# Tuning an antibody Fv against a tetratricopeptide repeat protein

The surface this antibody covers is a patch of helices and connecting loops, with hydrophobic side chains lying among histidines and charged residues. It belongs to a tetratricopeptide repeat protein from Actinomycetes.

Target: MPTIYSATPVCSWRADLARAIPLYEATLSDFERVLGADHPHTLTCRNNLAYAYETAGDLGRAIPLFEATLAERERVLGPDHPSTLTSRNNLACAYRAAGDLSRAIPLYEATVSDCERVLGLHHPTTQVVQENLKAAIRRTQPGQRGRVDG

Starting Fv: VH: EVQLQQSGPGLVKPSQTLSLTCAISGDPSSDGIVLWNWIRQSPSRGLEWLGRTFYYEIWFNDYAVSVKSRITINPDTSKNQFSLQLNSVTPEDTAVYYCARLVLKLIDFSLRLQSVVWGQGTMVTVSS VL: QAVVTQPASVSGSPGQSITISCTGTSSDVRLMNYVSWYQQHPGKAPKLIIYEVSKRPSGISYRFSGSKSGNTASLTISGLQAEDEANYYCSSLPTDKSFGGGTKVTVL

Folding the sequences together gives this model.
């Protein structure tokens, strides 16, 4: 829900992430070998693998991949490119999932501001990031901690 | 079908810039990843990949380390062409130069070669 | 950077079968799952004759076959003919980014 996906939809086999993760790992390795680590398609594959790790609850592997993807997209595409903005949202989502609201909230705030400027207030991506920021702020409020999402 | 036709001078003096053009004709459309390459061949080095250009939202380049400081590959979509410039040439740059179009698709989580089309080749001699 | 190696030359008599090896230098044997072979006659552009180890493009003779074992791919030319005299190149990538040094085939 909170993470914006920039590539092929996640497999309908969410309960079988163990099978999906090795396939994404093989795909990423193949793209790195053939196209290079900073190729746009390779970066999309890295984002998908990071998302698979996040979905499996392995934030220790997800966060470094989201950080690396963001860094390369900023370098190659620039800070205002829609794919770069998507990477900023996804990293913020991973920080929030890890409970690191001190990093998540500032990143969401900066990303909302840039999405509003670049994509417009009514763009679907802008609206997703706005809702993600609101959700992260609610988790800092008394009485909201530990609530099960439903 | 895609066809590639090369043009450019066959004789270049040392220290000058080698410039070649590859013209694209036919139906270049594809649902795959399309890579536009320059490759050269000499008796002493065999086939040597020099670099490529490709489009993904914008145009990107990828150059062989051995020539990275001297090479530029430019697309020209208005003329359906892409070019090679190699600066500061020496006699060691004497070779037959080829342009090539490669198409790859992601199939079963692997990049698979779908198509290879070569230009006819251009012999370039670097001599004073 | 992944590199493949080939013998400099192979020879055979008409009607014989010959085999050209292509050995990867990387420990990742998966690189050899996508070996392509190119035939090149003098003065001509290379021609793709085998891709993905063993697949033939349309129009390529069944006399050309490919295989691999571990980190080594092989091109076999059966029923050797005079027109098979050419240079043969392998590449371990689906792109032409990394080529072997080439093998000159001589028909005796």
């Amino acid at each position: 829900m909170p993470t914006i996906y920039s590539a092929t939809p996640v497999c309908s086999w969410r309960a079988d992430l163990a099978r999906a993760i090795p396939l994404y790992e093989a795909t990423l390795s193949d793209f790195e070998r053939v196209l290079g680590a900073d190729h746009p398609h390779t970066l999309t594959c890295r984002n998908n693998l990071a998302y698979a790790y996040e979905t499996a609850g392995d934030l220790g592997r997800a966060i470094p991949l989201f950080e690396a993807t963001l860094a390369e997209r900023e370098r190659v595409l620039g800070p205002d490119h829609p794919s770069t903005l998507t990477s900023r949202n996804n990293l913020a989502c991973a920080y929030r999932a890890a409970g690191d609201l001190s990093r998540a909230i500032p990143l969401y705030e900066a990303t909302v501001s840039d999405c509003e400027r670049v994509l417009g207030l009514h763009h679907p991506t802008t609206q997703v990031v706005q809702e993600n920021l609101k959700a992260a702020i609610r988790r800092t409020q008394p009485g909201q901690r530990g609530r099960v999402d439903g | 079908e895609v066809q590639l036709q090369q043009s450019g001078p066959g004789l270049v003096k040392p220290s000058q810039t080698l410039s070649l053009t590859c013209a694209i004709s036919g139906d270049p459309s594809s649902d795959g990843i399309v890579l536009w390459n320059w490759i050269r061949q000499s008796p002493s080095r065999g086939l040597e990949w020099l670099g490529r250009t490709f489009y993904y939202e914008i145009w990107f380049n990828d150059y062989a380390v051995s020539v990275k400081s001297r090479i530029t590959i430019n697309p020209d979509t208005s003329k359906n062409q892409f070019s090679l410039q190699l600066n500061s040439v020496t006699p060691e740059d004497t070779a037959v130069y080829y342009c090539a179009r490669l198409v790859l698709k992601l199939i079963d989580f692997s990049l698979r070669l779908q198509s290879v089309v070569w230009g006819q080749g251009t012999m370039v001699t670097v001599s004073s | 950077q992944a590199v493949v190696t080939q013998p400099a030359s192979v020879s055979g008599s008409p009607g014989q079968s010959i085999t050209i090896s292509c050995t990867g230098t990387s420990s990742d044997v998966r690189l050899m799952n996508y070996v392509s072979w190119y035939q090149q006659h003098p003065g001509k552009a290379p021609k793709l004759i085998i891709y993905e180890v063993s697949k033939r493009p349309s129009g390529i003779s069944y006399r050309f076959s490919g295989s691999k074992s571990g980190n080594t791919a092989s091109l076999t030319i059966s029923g050797l003919q005079a027109e098979d005299e050419a240079n043969y190149y392998c590449s371990s990538l689906p792109t032409d980014k990394s080529f072997g040094g080439g093998t000159k085939v001589t028909v005796l």

All structures and outcomes here are computed, so statements about binding describe a predicted interface that no experiment has checked. Antibody residues are marked HC (heavy chain) or LC (light chain), and unmarked residues belong to the target. Numbering runs sequentially along each chain. Each round is compared with the baseline, the best design up to that point.

## Round 1: HC F60Y + LC R30E + LC L93S + LC T95N

The starting Fv has no reliable placement on the target, so the original residues in CDR-H2, CDR-L1 and CDR-L3 have no contacts to assign. Together, the changes are predicted to strengthen binding, and all four enter the baseline.

HC Tyr60 rests against Pro40, Val76 and Leu77, while LC Asn95 hydrogen bonds to the backbone of Val34. LC Glu30 only grazes Arg33, and LC Ser93 finds no consistent partner. The tyrosine and asparagine look like the useful additions, but neither is tested alone.

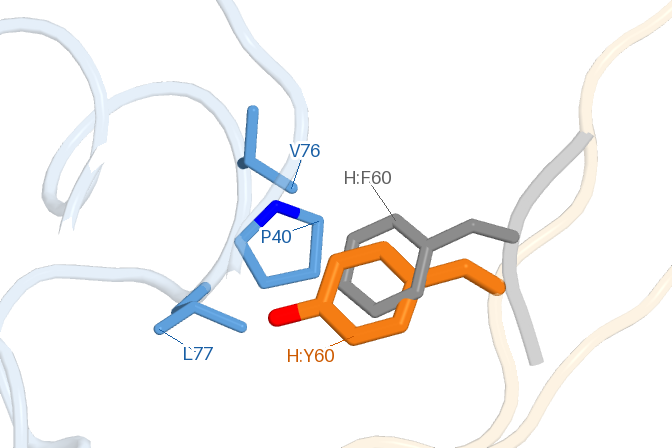
HC F60Y beside Pro40, Val76 and Leu77, with the old side chain in gray, the new one in orange and target residues in blue. Each close-up shows one of several predicted models, with close polar atoms joined by dashes; some don't hold up in repeat predictions, and the text doesn't count them.

## Round 2: HC I33S + HC Y56F

HC Ile33 in CDR-H1 leans on His41. HC Tyr56 in CDR-H2 contacts Pro40 and His41 and hydrogen bonds to Thr44. The pair is predicted to weaken binding sharply and is dropped.

The Fv no longer docks convincingly. Serine offers His41 less nonpolar surface, and phenylalanine lacks the tyrosine hydroxyl, but this round cannot say which loss matters.

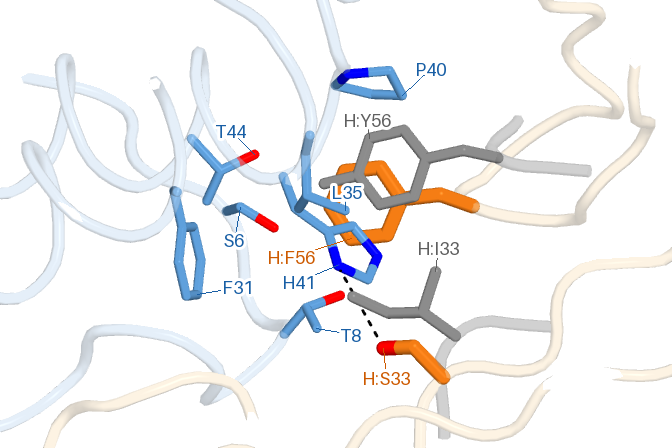
HC I33S + HC Y56F, with Pro40, His41 and Thr44 among the target residues shown.

## Round 3: HC F109S

HC Phe109 in CDR-H3 lies against Leu23 on a target helix. Serine underperforms badly in silico, so the phenylalanine stays.

No dependable binding mode remains. A small polar side chain probably cannot cover the leucine as the ring does.

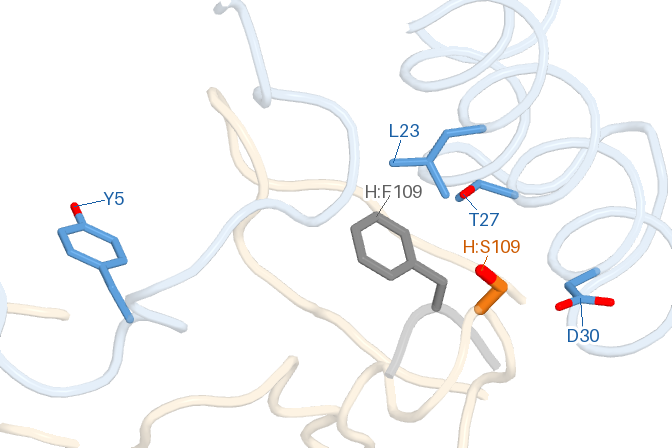
HC F109S near Leu23, Thr27 and Asp30.

## Round 4: HC L106E

HC Leu106, also in CDR-H3, sits against Thr27 and Phe31. Glutamate here is predicted to be highly damaging and is not kept.

The complex loses its defined arrangement. The likely cost is stripping water from a carboxylate to place it against Phe31, which offers no compensating charge.

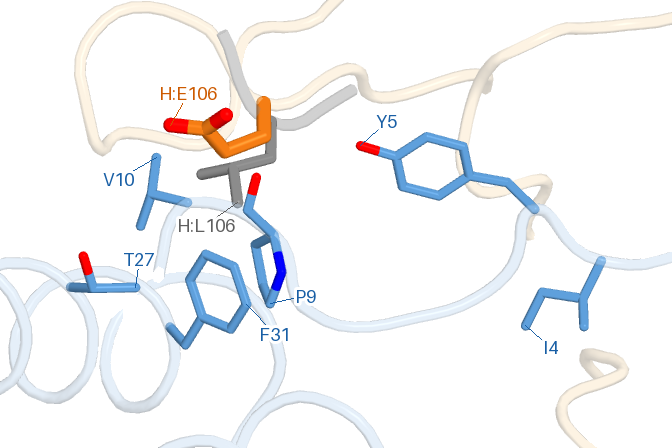
HC L106E with Val10, Thr27 and Phe31.

## Round 5: HC L111N

HC Leu111 in CDR-H3 nestles among Phe31, Val34 and Leu35, and its backbone hydrogen bonds to Asp30. Predicted binding is far weaker with asparagine, and the baseline stands.

The variant cannot be placed with confidence. Since asparagine is not much smaller than leucine, the trouble is probably its polarity in a hydrophobic cluster.

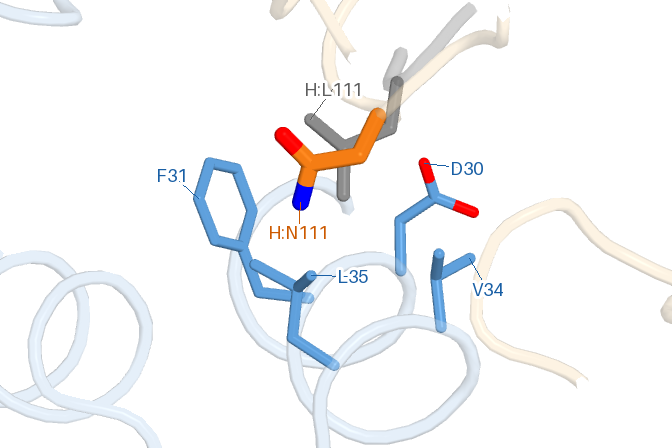
HC L111N laid onto the earlier design's pose, beside Asp30, Phe31, Val34 and Leu35.

## Round 6: HC F54V + HC L111Y

HC Phe54 in CDR-H2 touches His39 and Pro40, while HC Leu111 occupies the cluster around Phe31. This combination underperforms by a wide margin in silico and is discarded.

There is no trustworthy pose to inspect. Tyrosine may be too bulky for the leucine's site, though its effect cannot be separated from the valine's.

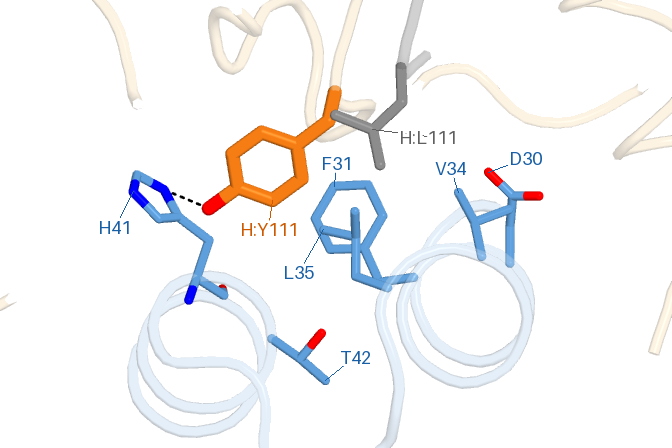
HC L111Y with Phe31, Val34 and Leu35.

## Round 7: HC I33Q + HC L111N + LC D28L + LC Y34F

HC Ile33 contacts His41, and HC Leu111 the hydrophobic cluster. In CDR-L1, LC Asp28 forms a salt bridge with Arg33, and LC Tyr34 hydrogen bonds to Asp30. The set is predicted to weaken binding greatly, so none of it carries forward.

Docking becomes uncertain. HC L111N has that effect by itself, so little can be concluded about the other three changes.

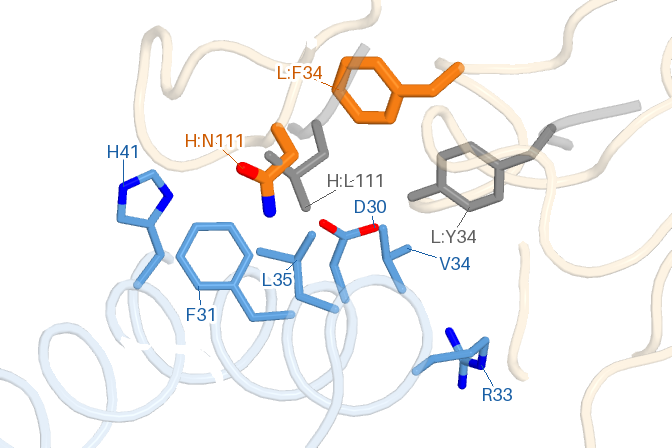
HC L111N + LC Y34F around Asp30, Phe31, Arg33 and Val34.

## Round 8: HC E57N

HC Glu57 in CDR-H2 lies against His81 and hydrogen bonds to Ser83. The swap is predicted to be severely damaging, and glutamate remains.

The model no longer settles on a binding mode. Asparagine is shorter and neutral, so it may fall short of Ser83 or make a poorer partner for the histidine.

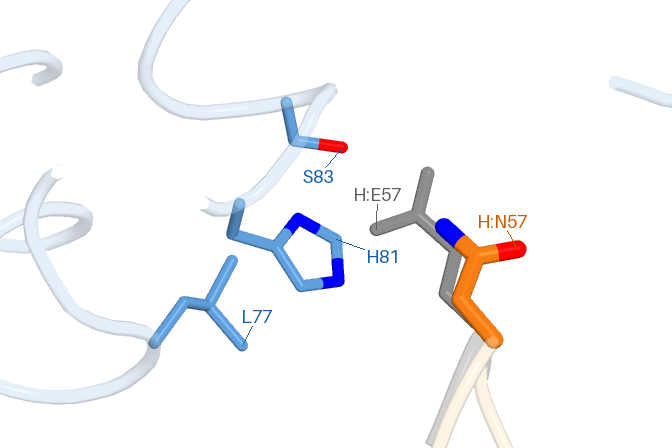
HC E57N superimposed on the earlier design's pose, with Leu77, His81 and Ser83.

## Round 9: LC E30R + LC Y34K

LC Glu30, which reverts here to the starting arginine, only brushes Arg33. LC Tyr34 hydrogen bonds to Asp30. The variant outperforms the baseline in silico and replaces it.

The pose shifts, and LC Lys34 forms a salt bridge with Asp30, while LC Arg30 has no lasting target contact. Pairing the aspartate with a positive charge is the plausible source of the gain, although the lysine is not tested separately.

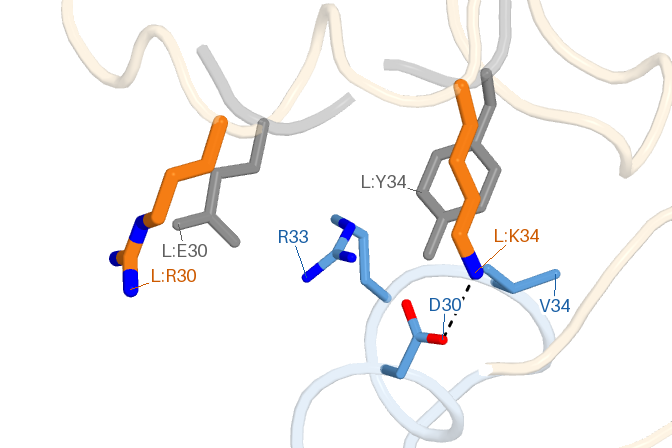
LC E30R + LC Y34K beside Asp30, Arg33 and Val34.

## Round 10: HC I33S + HC L106Y + HC F109W + LC L31E

HC Ile33 meets His41, and HC Leu106 meets Thr27 and Phe31. HC Phe109 now covers Leu23 and Tyr24, with a backbone hydrogen bond to Thr27, and LC Leu31 lies along Arg33. Changing all four is predicted to be very damaging, and the baseline holds.

No clear pose emerges. Two hydrophobic contacts turn polar while two others grow, so lost packing and crowding are both possible.

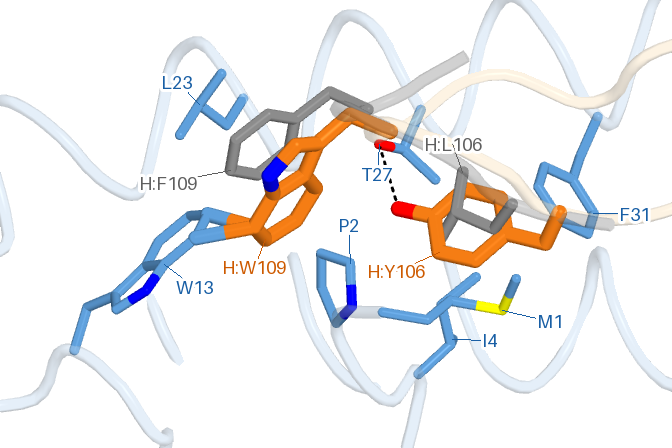
HC L106Y + HC F109W near Leu23, Thr27 and Phe31.

## Round 11: HC Y60K + HC L104N

HC Tyr60 covers Pro40, Val76 and Leu77, whereas HC Leu104 in CDR-H3 just skims Val34 and Leu35. In silico, the pair underperforms heavily and is set aside.

The Fv's position becomes unreliable. Lysine is probably a poor substitute for a ring on this nonpolar patch, though HC Leu104 might also help shape its own loop.

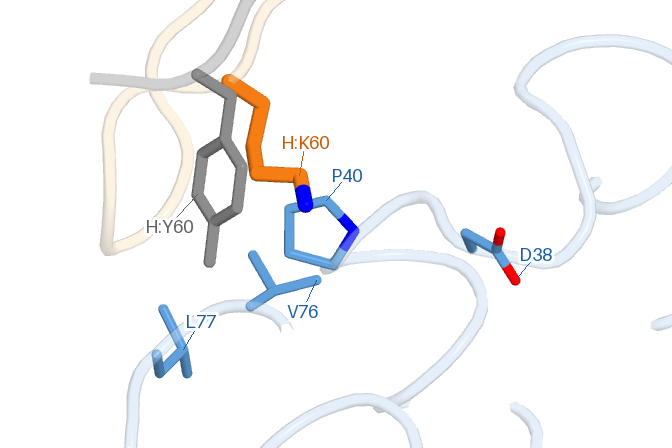
HC Y60K laid onto the earlier design's pose, near Asp38, Pro40, Val76 and Leu77.

## Round 12: HC I58L + HC Y60F + HC L106R + HC L111Y

HC Ile58 touches Leu77 alongside HC Tyr60, and HC Leu106 and HC Leu111 share Phe31. These changes are predicted to weaken binding drastically, and none is retained.

Without a credible pose, the cause is uncertain. The CDR-H2 changes are conservative, so suspicion falls on the charge and bulk introduced around Phe31.

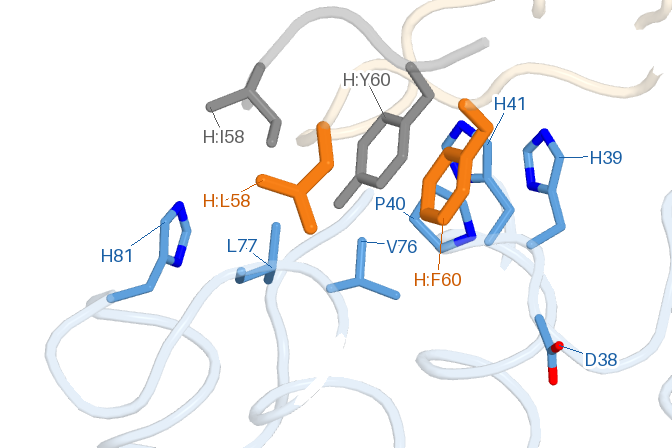
HC I58L + HC Y60F overlaid on the earlier design's pose, with Pro40, Val76 and Leu77.

## Round 13: HC F54Q + HC Y60F

HC Phe54 rests on His39 and Pro40, and HC Tyr60 on Pro40, Val76 and Leu77. The pair is predicted to be tolerated, with no real gain, so the baseline is unchanged.

In a shifted pose, HC Gln54 hydrogen bonds to His39 and His41, and HC Phe60 contacts Asp38, His39, Pro40 and Val76. Polar contacts with the histidines can apparently stand in for the ring of HC Phe54.

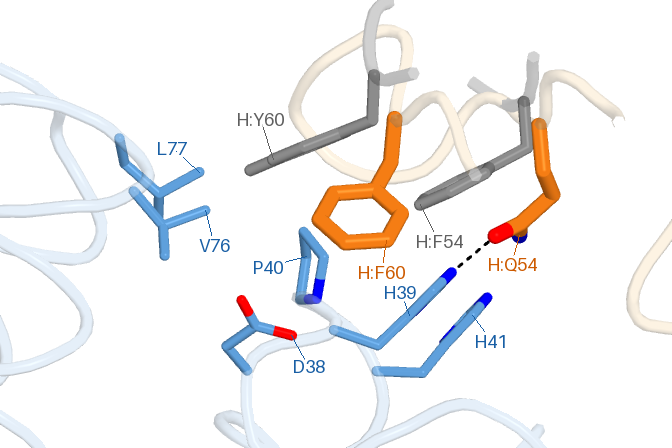
HC F54Q + HC Y60F around Asp38, His39, Pro40 and His41.

## Round 14: HC F54D

HC Phe54, still against His39 and Pro40, now changes alone. Aspartate is predicted to be strongly advantageous and joins the baseline.

HC Asp54 both touches His39 and hydrogen bonds to it, and the pose moves. HC Arg52 gains a hydrogen bond to the Val34 backbone, and HC Glu57 gains contact with Pro40 and Leu77. Meanwhile, HC Tyr56 loses its bond to Thr44, and HC Tyr60 leaves Val76. A short hydrogen bond acceptor likely suits the histidine and lets the surrounding loop seat better.

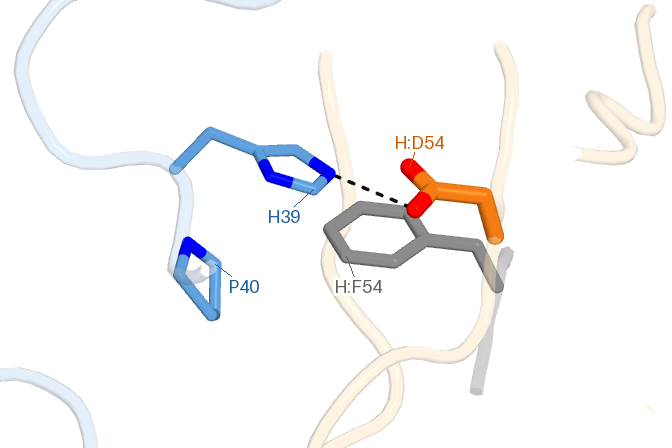
HC F54D beside His39 and Pro40.

## Round 15: LC S93T

LC Ser93 in CDR-L3 makes only glancing contact with Arg33. Threonine performs about the same in silico, and serine stays.

The new side chain is just as marginal against Arg33, which probably explains why an extra methyl matters little. HC Leu106 picks up Val10 without evident benefit.

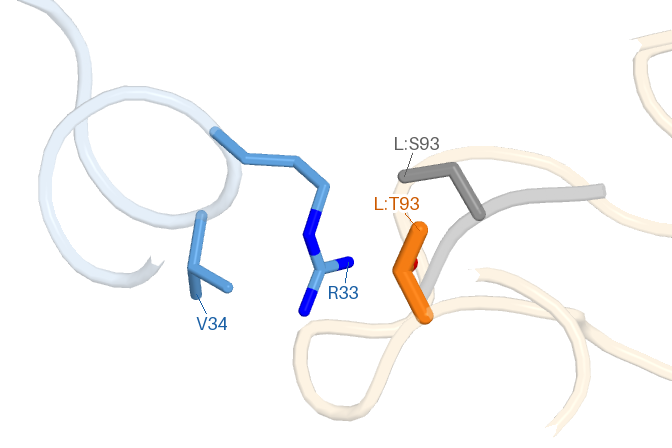
LC S93T next to Arg33 and Val34.

## Round 16: HC Y56F

HC Tyr56 lies against Pro40 and His41. Removing its hydroxyl is predicted to leave binding essentially unchanged, and the baseline keeps tyrosine.

Phenylalanine preserves both contacts. With the Thr44 bond already gone, the ring seems sufficient. This hints at HC I33S as the problem in round 2, but the pose has shifted since then.

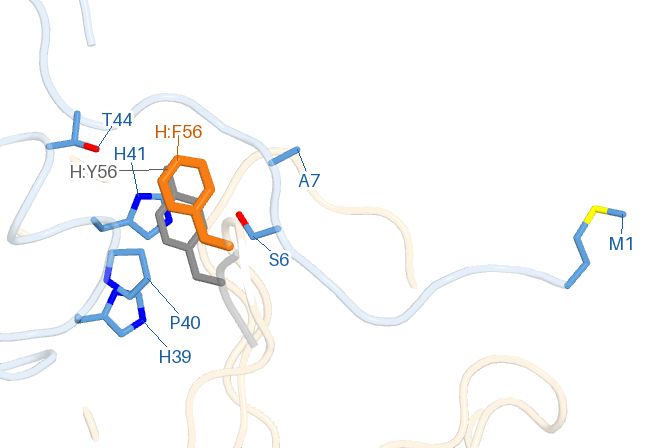
HC Y56F with Pro40, His41 and Thr44.

## Round 17: HC Y56T + HC F109H

HC Tyr56 covers Pro40 and His41, while HC Phe109 contacts Leu23 and bonds to Thr27 through its backbone. The variant underperforms in silico and is not adopted.

HC Thr56 touches His41 and hydrogen bonds to it, but loses Pro40. HC His109 keeps the old contacts and adds a hydrogen bond to Thr27. The new bonds apparently fail to repay the lost hydrophobic surface, though either change could be responsible.

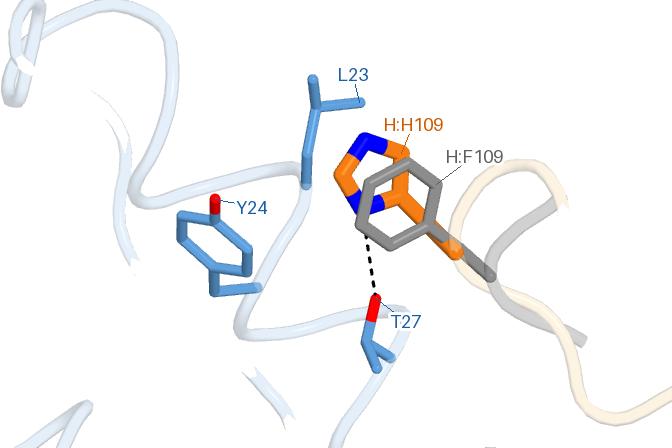
HC F109H beside Leu23, Tyr24 and Thr27.

## The resulting design

The best design is the baseline from round 14, which carries HC F54D + HC F60Y + LC Y34K + LC L93S + LC T95N. It far outperforms the starting Fv in silico and has a confidently predicted interface.

Final Fv: VH: EVQLQQSGPGLVKPSQTLSLTCAISGDPSSDGIVLWNWIRQSPSRGLEWLGRTDYYEIWYNDYAVSVKSRITINPDTSKNQFSLQLNSVTPEDTAVYYCARLVLKLIDFSLRLQSVVWGQGTMVTVSS VL: QAVVTQPASVSGSPGQSITISCTGTSSDVRLMNKVSWYQQHPGKAPKLIIYEVSKRPSGISYRFSGSKSGNTASLTISGLQAEDEANYYCSSSPNDKSFGGGTKVTVL

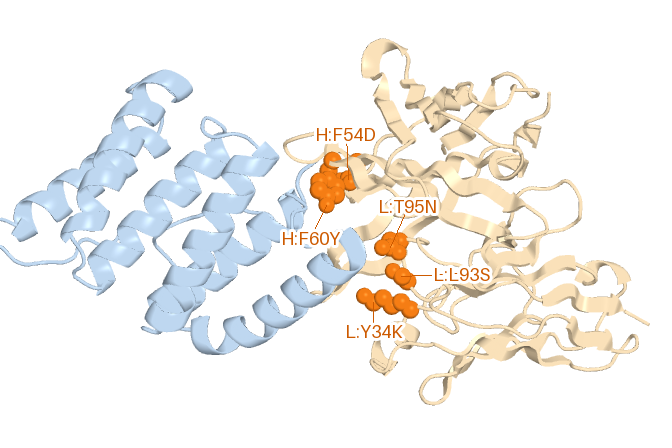
The whole final complex, with the target in pale blue, the binder in pale orange and side chains that differ from the start as orange spheres.

## What this target wants from a binder

The predictions favor a hydrophobic CDR-H3 on the helix running from Leu23 to Leu35: HC Phe109 on Leu23, HC Leu106 on Thr27 and Phe31, and HC Leu111 among Phe31, Val34 and Leu35.

In CDR-H2 they favor acids near the histidines, with HC Asp54 at His39 and HC Glu57 reaching His81 and Ser83. Rings at HC positions 56 and 60 appear to suit Pro40, and the hydroxyl at HC position 56 is dispensable in the final pose.

The evidence for HC Ile33 on His41, LC Lys34 at Asp30 and LC Asn95 at the Val34 backbone is less direct, because it comes from combined changes. The lysine also sits near the like charge of Arg33.

Above all, the predictions argue against making the three CDR-H3 anchors polar or charged, or trading HC Glu57 for a shorter neutral residue. Bulkier anchors also fare poorly, though they are tried only in combination. The modelled interface does best when that hydrophobic core stays intact and polar side chains meet specific partners around it.